Mutational analysis of a minibinder against a HicB family antitoxin

Target, a bacterial HicB family antitoxin: MNDILQYKGYYADIHFSADDEIFFGKLIGINDLVNFEADSVKGLKKAFKEAVDDYLETCKELKKEPNKTYKGSFNVRIPSELHKQAAIFAALKKITLNDFVRYAIDLTISTEKGSTDKLKHQLSK

Starting binder, 68 residues: SIEEATAEYLRGLAQYNRQLREADELIANAGSGEDLERFQKLRAAVASQLSRLLHSVSGKRAREVLAQ

The two are predicted to dock like this:
Amino acid sequence: MNDILQYKGYYADIHFSADDEIFFGKLIGINDLVNFEADSVKGLKKAFKEAVDDYLETCKELKKEPNKTYKGSFNVRIPSELHKQAAIFAALKKITLNDFVRYAIDLTISTEKGSTDKLKHQLSK
Amino acid sequence: SIEEATAEYLRGLAQYNRQLREADELIANAGSGEDLERFQKLRAAVASQLSRLLHSVSGKRAREVLAQ
């Protein structure tokens, strides 16, 4: 989590392009595109905050609801066999598929707090 | 992937072009005064956002793909 910027309830990931010698990022967890870039860390942090402020002001002026992040609902696509196994497991435990997915996500996050490198390995897949 | 980045770029172009049209309509309807200045600032902000997309790393790479 050390590479995530946060401002006004929005989050961004950060990348570096060696070929272009630029830091860049975009807001995550929303459908609208909001990107930013800079050639320094201080510049990147400033560009991020300005991009969020610009986005919110644009939404306000156009009378459109800003996309909100992390509402607790999202869509995933997984292999059909994994979907089947999850549904059967949940039924056998007498919980909903939603409950099972929530438990699995919580376990993965909780396990990562106990080991700094496990999340990187799992996400590289 | 390069394909996902290209789709994202095209979506961003459509987003900003739509917002520019909406800002232009607000400017035309305002006529003068405080609302005109307010909506001219809105248009400038959207144009700046579009410019950032056009000059971004992902925009450059998307245009290279689309030129093939």

The site on the target combined an acidic helix (Asp54, Glu57 and Glu61, alongside Tyr55, Thr58 and Leu62) with neighbouring strands and loops. These offered hydrophobic side chains (Ile22, Phe24, Leu33) among charged ones (Asp20, Lys26, Asp32, Glu37, Lys64).

In the starting binder, helix 1 reached from target Lys26 and Leu33 to Leu62 and Lys64. Helix 2 lay against the acidic helix, while the following loop and helix 3 met target Asp20. All structures and binding changes described here came from computational prediction, and none was measured. Each variant was built on and compared with the best design so far, called the reference.

1. Binding was evaluated for Q15F with H55F, a pair predicted to hurt it badly. In the reference, binder Gln15 on helix 1 rested against target Asp32 and hydrogen-bonded to the Leu33 backbone, while binder His55 on helix 2 only grazed target Glu37. The variant could not be placed reliably on the target. A phenylalanine side chain cannot supply that hydrogen bond, a plausible cause, although the two mutations were not separated.

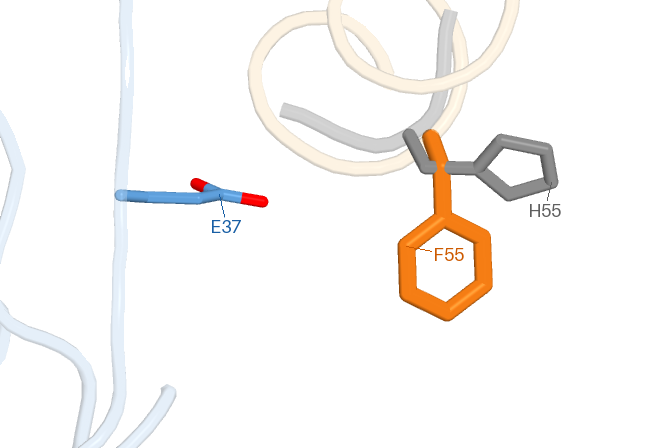
H55F near target Glu37, with the variant laid onto the earlier pose (old side chain gray, new one orange, target residues blue). Here and below, any dashes link polar atoms that lie close in one sampled model; the text goes by what most predictions agree on, which may be fewer bonds.

2. If L26M was made, binding was likely to be poorer. Binder Leu26 on helix 1 had only brushed target Glu61 and Leu62, yet with methionine no dependable binding mode emerged. Such light contacts did not explain the loss.

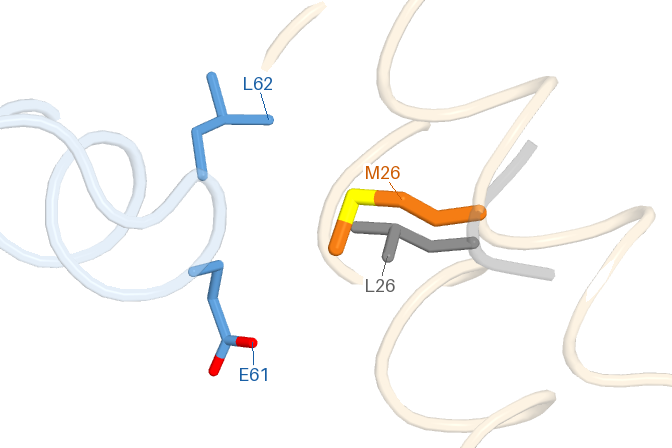
L26M beside target Glu61 and Leu62.

3. With E22Y and L53S in place, the binder was predicted to fall far short of the reference. Binder Glu22 on helix 1 had formed a salt bridge with target Lys64, and binder Leu53 on helix 2 had leaned on target Leu33. The variant's position on the target was uncertain. Losing either the charge pair or the hydrophobic contact could have been responsible.

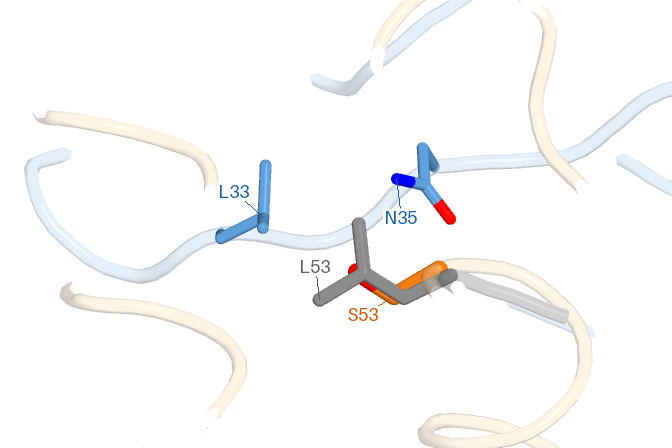
L53S beside target Leu33 and Asn35.

4. Predicted affinity for A45R was improved. Binder Ala45 on helix 2 had made no consistent contact, whereas arginine reached across to lie against target Asp54 and Glu57. A long, positive side chain probably suited this acidic surface, although the modelled contact was packing rather than a salt bridge. A45R was carried forward into the reference.

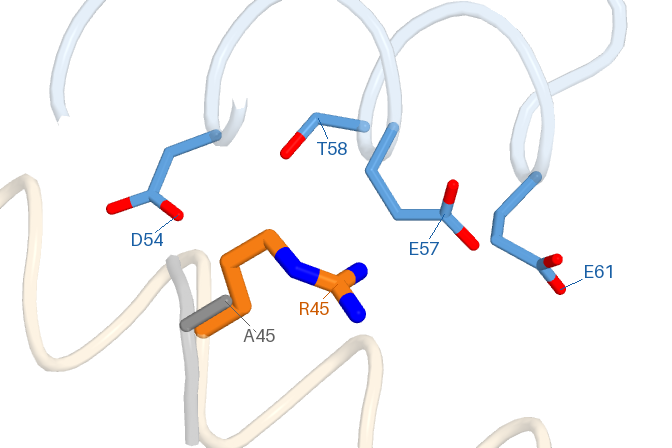
A45R with target Asp54, Glu57, Thr58 and Glu61.

5. Binding was modelled for E22I, which weakened it. On helix 1, isoleucine gave up the salt bridge from Glu22 to target Lys64 and settled against target Leu62. Elsewhere, binder Val57 gained contact with target Phe24. The added hydrophobic packing apparently did not repay the lost charge pair.

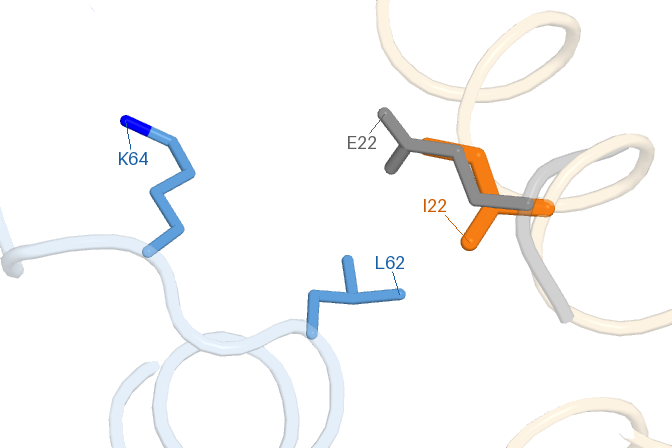
E22I with target Leu62 and Lys64.

6. If L42V was introduced, poorer binding was expected. Binder Leu42 on helix 2 had spanned target Thr58, Glu61 and Leu62. Valine kept Glu61 and Leu62 but no longer reached Thr58, suggesting that leucine's length mattered. Valine's branching close to the backbone also tends to suit helices less well.

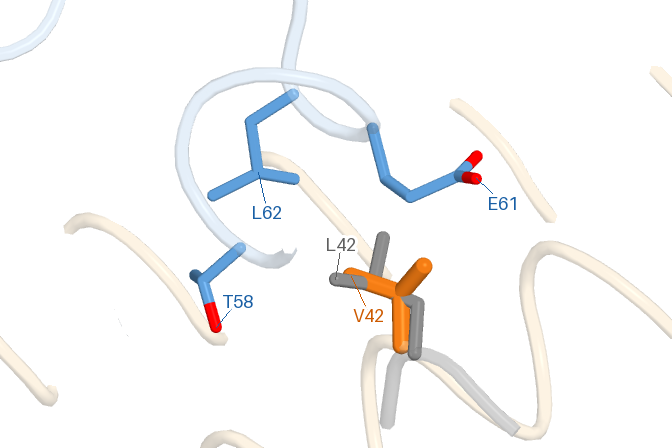
L42V against target Thr58, Glu61 and Leu62.

7. With F39A and Q49M, both on helix 2, the binder roughly matched the reference in predicted binding. Binder Phe39 had skimmed target Glu61, and alanine made no lasting contact. Binder Met49 exchanged glutamine's hydrogen bond to target Thr58 for packing against Asp54 and Thr58. The salt bridge from binder Arg38 to target Glu61 also disappeared. The mutations might each have been neutral or might have cancelled out, and the pair was not kept.

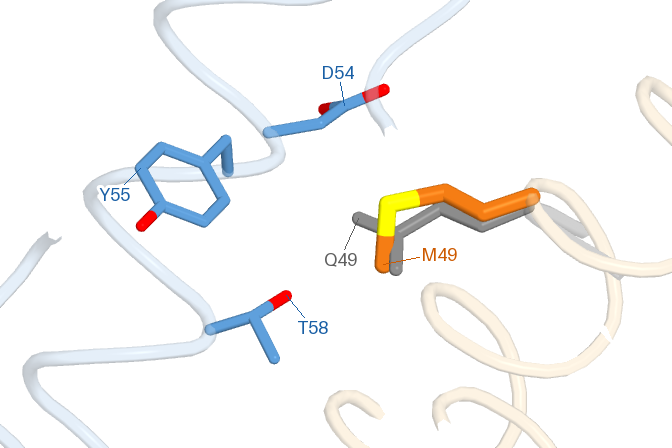
Q49M with target Asp54, Tyr55 and Thr58.

8. Computed affinity for V57Y was compromised. Binder Val57, in the loop after helix 2, had nestled against target Asp20 and Ile22. Tyrosine met target Ser17 and Phe24 instead. The larger ring may have been unable to occupy the spot that valine filled.

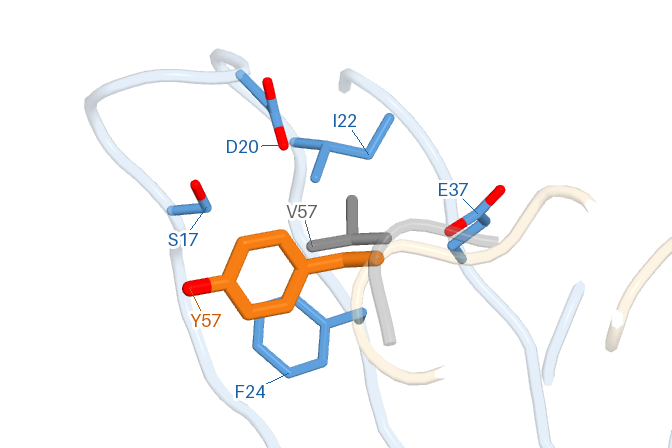
V57Y among target Ser17, Asp20, Ile22, Phe24 and Glu37.

9. Binding was evaluated for S32G, which was predicted neither to help nor to hurt. This binder position, in the loop between helices 1 and 2, did not engage the target with either residue. Binder Val57 picked up contact with target Phe24 without evident benefit, and the reference stayed unchanged.

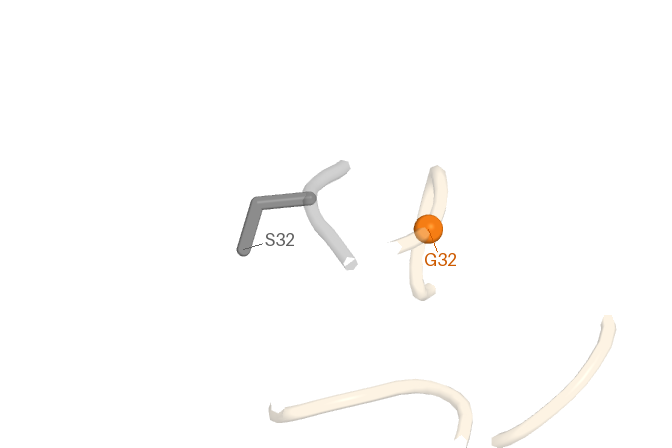
S32G, with no target residue close enough to be drawn.

10. If G12M and L42N were made together, binding was predicted to be much poorer. Binder Gly12 on helix 1 had been in marginal contact with target Leu33, and binder Leu42 had covered target Thr58, Glu61 and Leu62. No trustworthy arrangement of the complex was found. Methionine might have crowded Leu33, or polar asparagine might have undone leucine's packing, in line with variant 6.

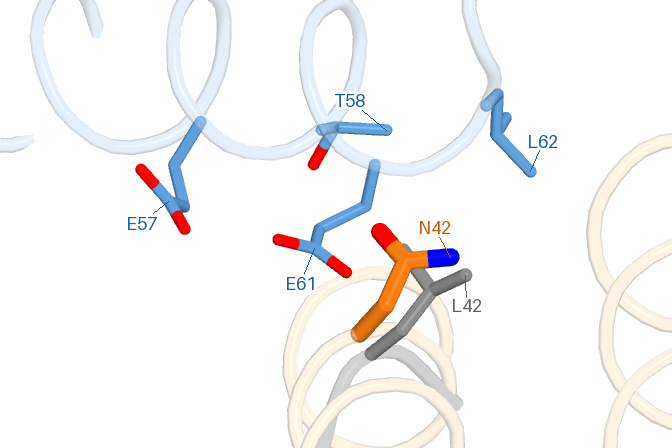
L42N laid onto the earlier pose, with target Glu57, Thr58, Glu61 and Leu62.

11. With Q49M alone in place, the binder was predicted to outperform the reference. As in variant 7, the hydrogen bond to target Thr58 gave way to packing against Asp54 and Thr58. The flexible, nonpolar methionine seemed to fit this face of the target helix better than an amide. The comparison implied that F39A had masked the benefit earlier, perhaps through the lost salt bridge of binder Arg38. Q49M joined A45R in the reference.

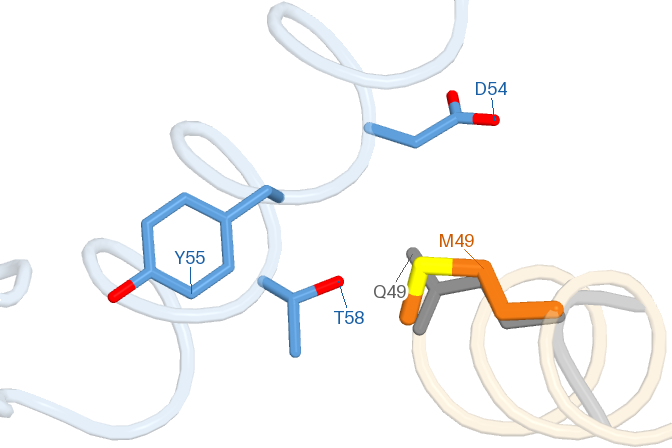
Q49M beside target Asp54, Tyr55 and Thr58.

12. Predicted affinity for L42F with R52S was severely compromised. On binder helix 2, Leu42 had fitted against target Thr58, Glu61 and Leu62, and Arg52 had formed a salt bridge with target Asp54. The variant had no well-defined placement. Phenylalanine may have been too bulky, and serine removed a positive charge facing the acidic helix, but their shares of the loss remained unknown.

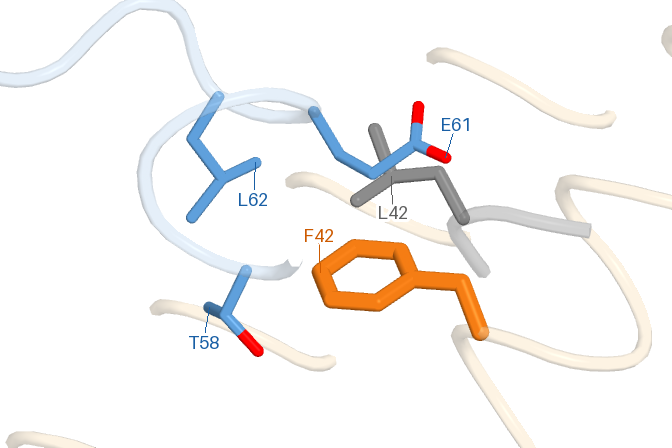
L42F with target Thr58, Glu61 and Leu62.

13. Binding was computed for Q15I, which hurt it greatly. On helix 1, isoleucine kept only a faint touch on target Asp32 and lost glutamine's hydrogen bond to the Leu33 backbone. This single mutation pointed to the amide as an anchor on the target loop, a reading that also fitted variant 1.

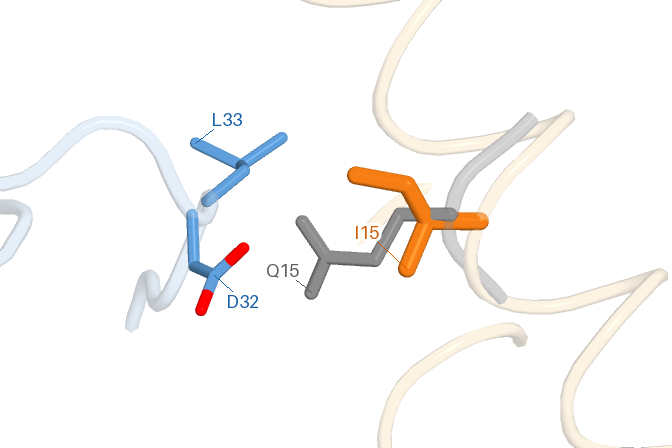
Q15I beside target Asp32 and Leu33.

14. If E4Q was made, binding was expected to be comparable. Neither residue at this position early in binder helix 1 held a contact with the target. Nearby, binder Glu8 lost its packing against target Lys26 and Leu33 at no apparent cost. The mutation was not retained.

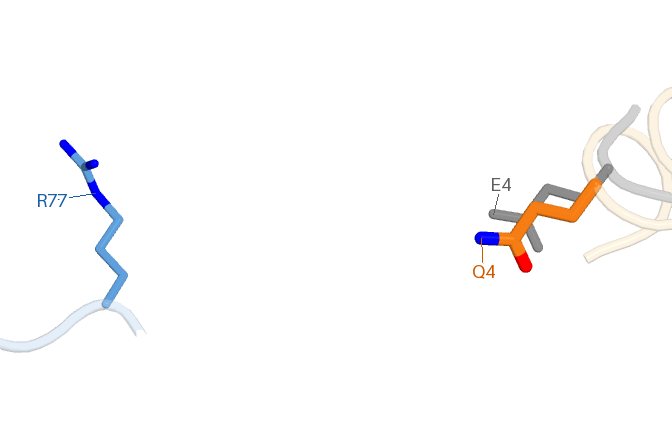
E4Q with target Arg77.

15. With R45H and V57Y in place, the modelled binder underperformed the reference by a wide margin. Binder His45 touched and hydrogen-bonded to target Asp54 but lacked arginine's reach to Glu57. Binder Tyr57 kept valine's contact with target Asp20 and its backbone hydrogen bond to Glu37, and added Ser17, Ile22 and Phe24. Binder Gln15 gained packing against target Leu33, but binder Tyr16 lost its hydrogen bond to that residue's backbone, and binder Met49 left target Asp54. The broader tyrosine contact may have come at the expense of fit elsewhere. V57Y had already been unfavourable alone, whereas the effect of R45H was not isolated.

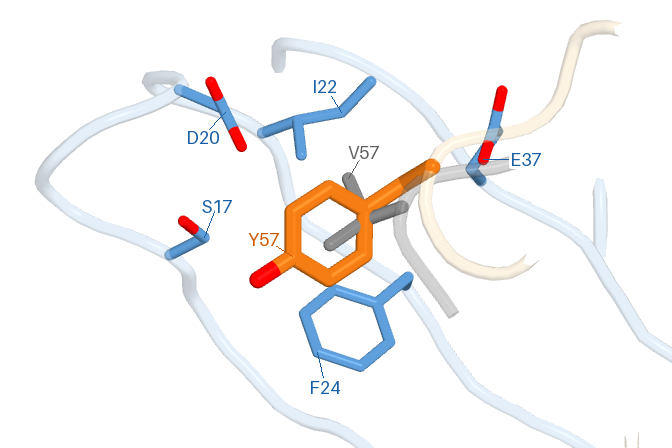
V57Y with target Ser17, Asp20, Ile22, Phe24 and Glu37.

16. Predicted affinity for S58E with G59F was greatly improved. Binder Ser58 and Gly59, in the loop before helix 3, had made no stable contact with the target. Glu58 now lay against target Phe24 and Lys26 and formed a salt bridge with the lysine, while Phe59 rested on target Leu33. The loop thus gained both a complementary charge and a hydrophobic contact, and either or both could have driven the gain. Both mutations were kept.

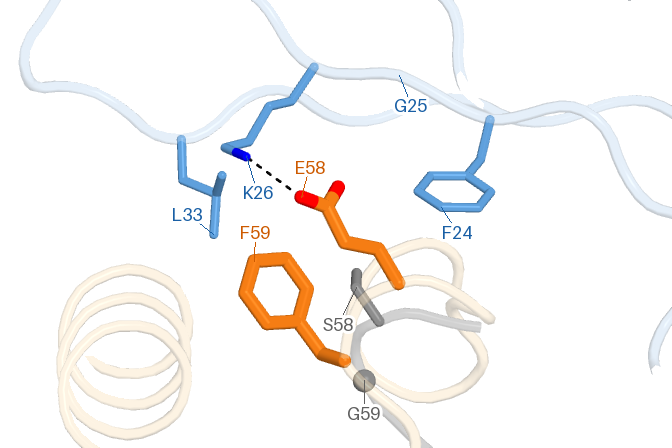
S58E and G59F with target Phe24, Gly25, Lys26 and Leu33.

The best design carried A45R, Q49M, S58E and G59F. It was predicted to bind far better than the starting binder, and its interface was modelled with confidence.

Final binder: SIEEATAEYLRGLAQYNRQLREADELIANAGSGEDLERFQKLRARVASMLSRLLHSVEFKRAREVLAQ

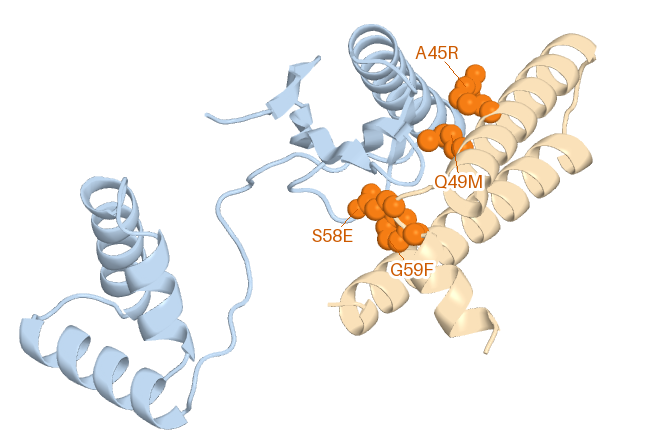
The final complex, with the target pale blue, the binder pale orange and the side chains that differ from the start as orange spheres.

Along the target's acidic helix, the predictions favoured long positive side chains interspersed with nonpolar ones. Binder Arg38 paired with target Glu61, binder Arg52 paired with target Asp54, and binder Arg45 covered target Asp54 and Glu57. Methionine was preferred to glutamine at binder position 49, where it finally lay against target Asp54 and Tyr55, and leucine remained the best residue tried at 42.

On binder helix 1, they favoured polar partners: Gln15 and Tyr16 hydrogen-bonding to the target Leu33 backbone, and Glu22 opposite target Lys64. In the binder loop facing the target strands, they favoured compact Val57 followed by an acidic and an aromatic residue, with Glu58 at target Lys26 and Phe59 joining binder Leu53 on target Leu33. The predictions argued against hydrophobic replacements at binder positions 15 and 22, against shortening Leu42 and against tyrosine at 57. Replacing binder Arg45, Arg52 or Leu53, or making position 42 polar or aromatic, also looked unfavourable, although that evidence came only from paired mutations.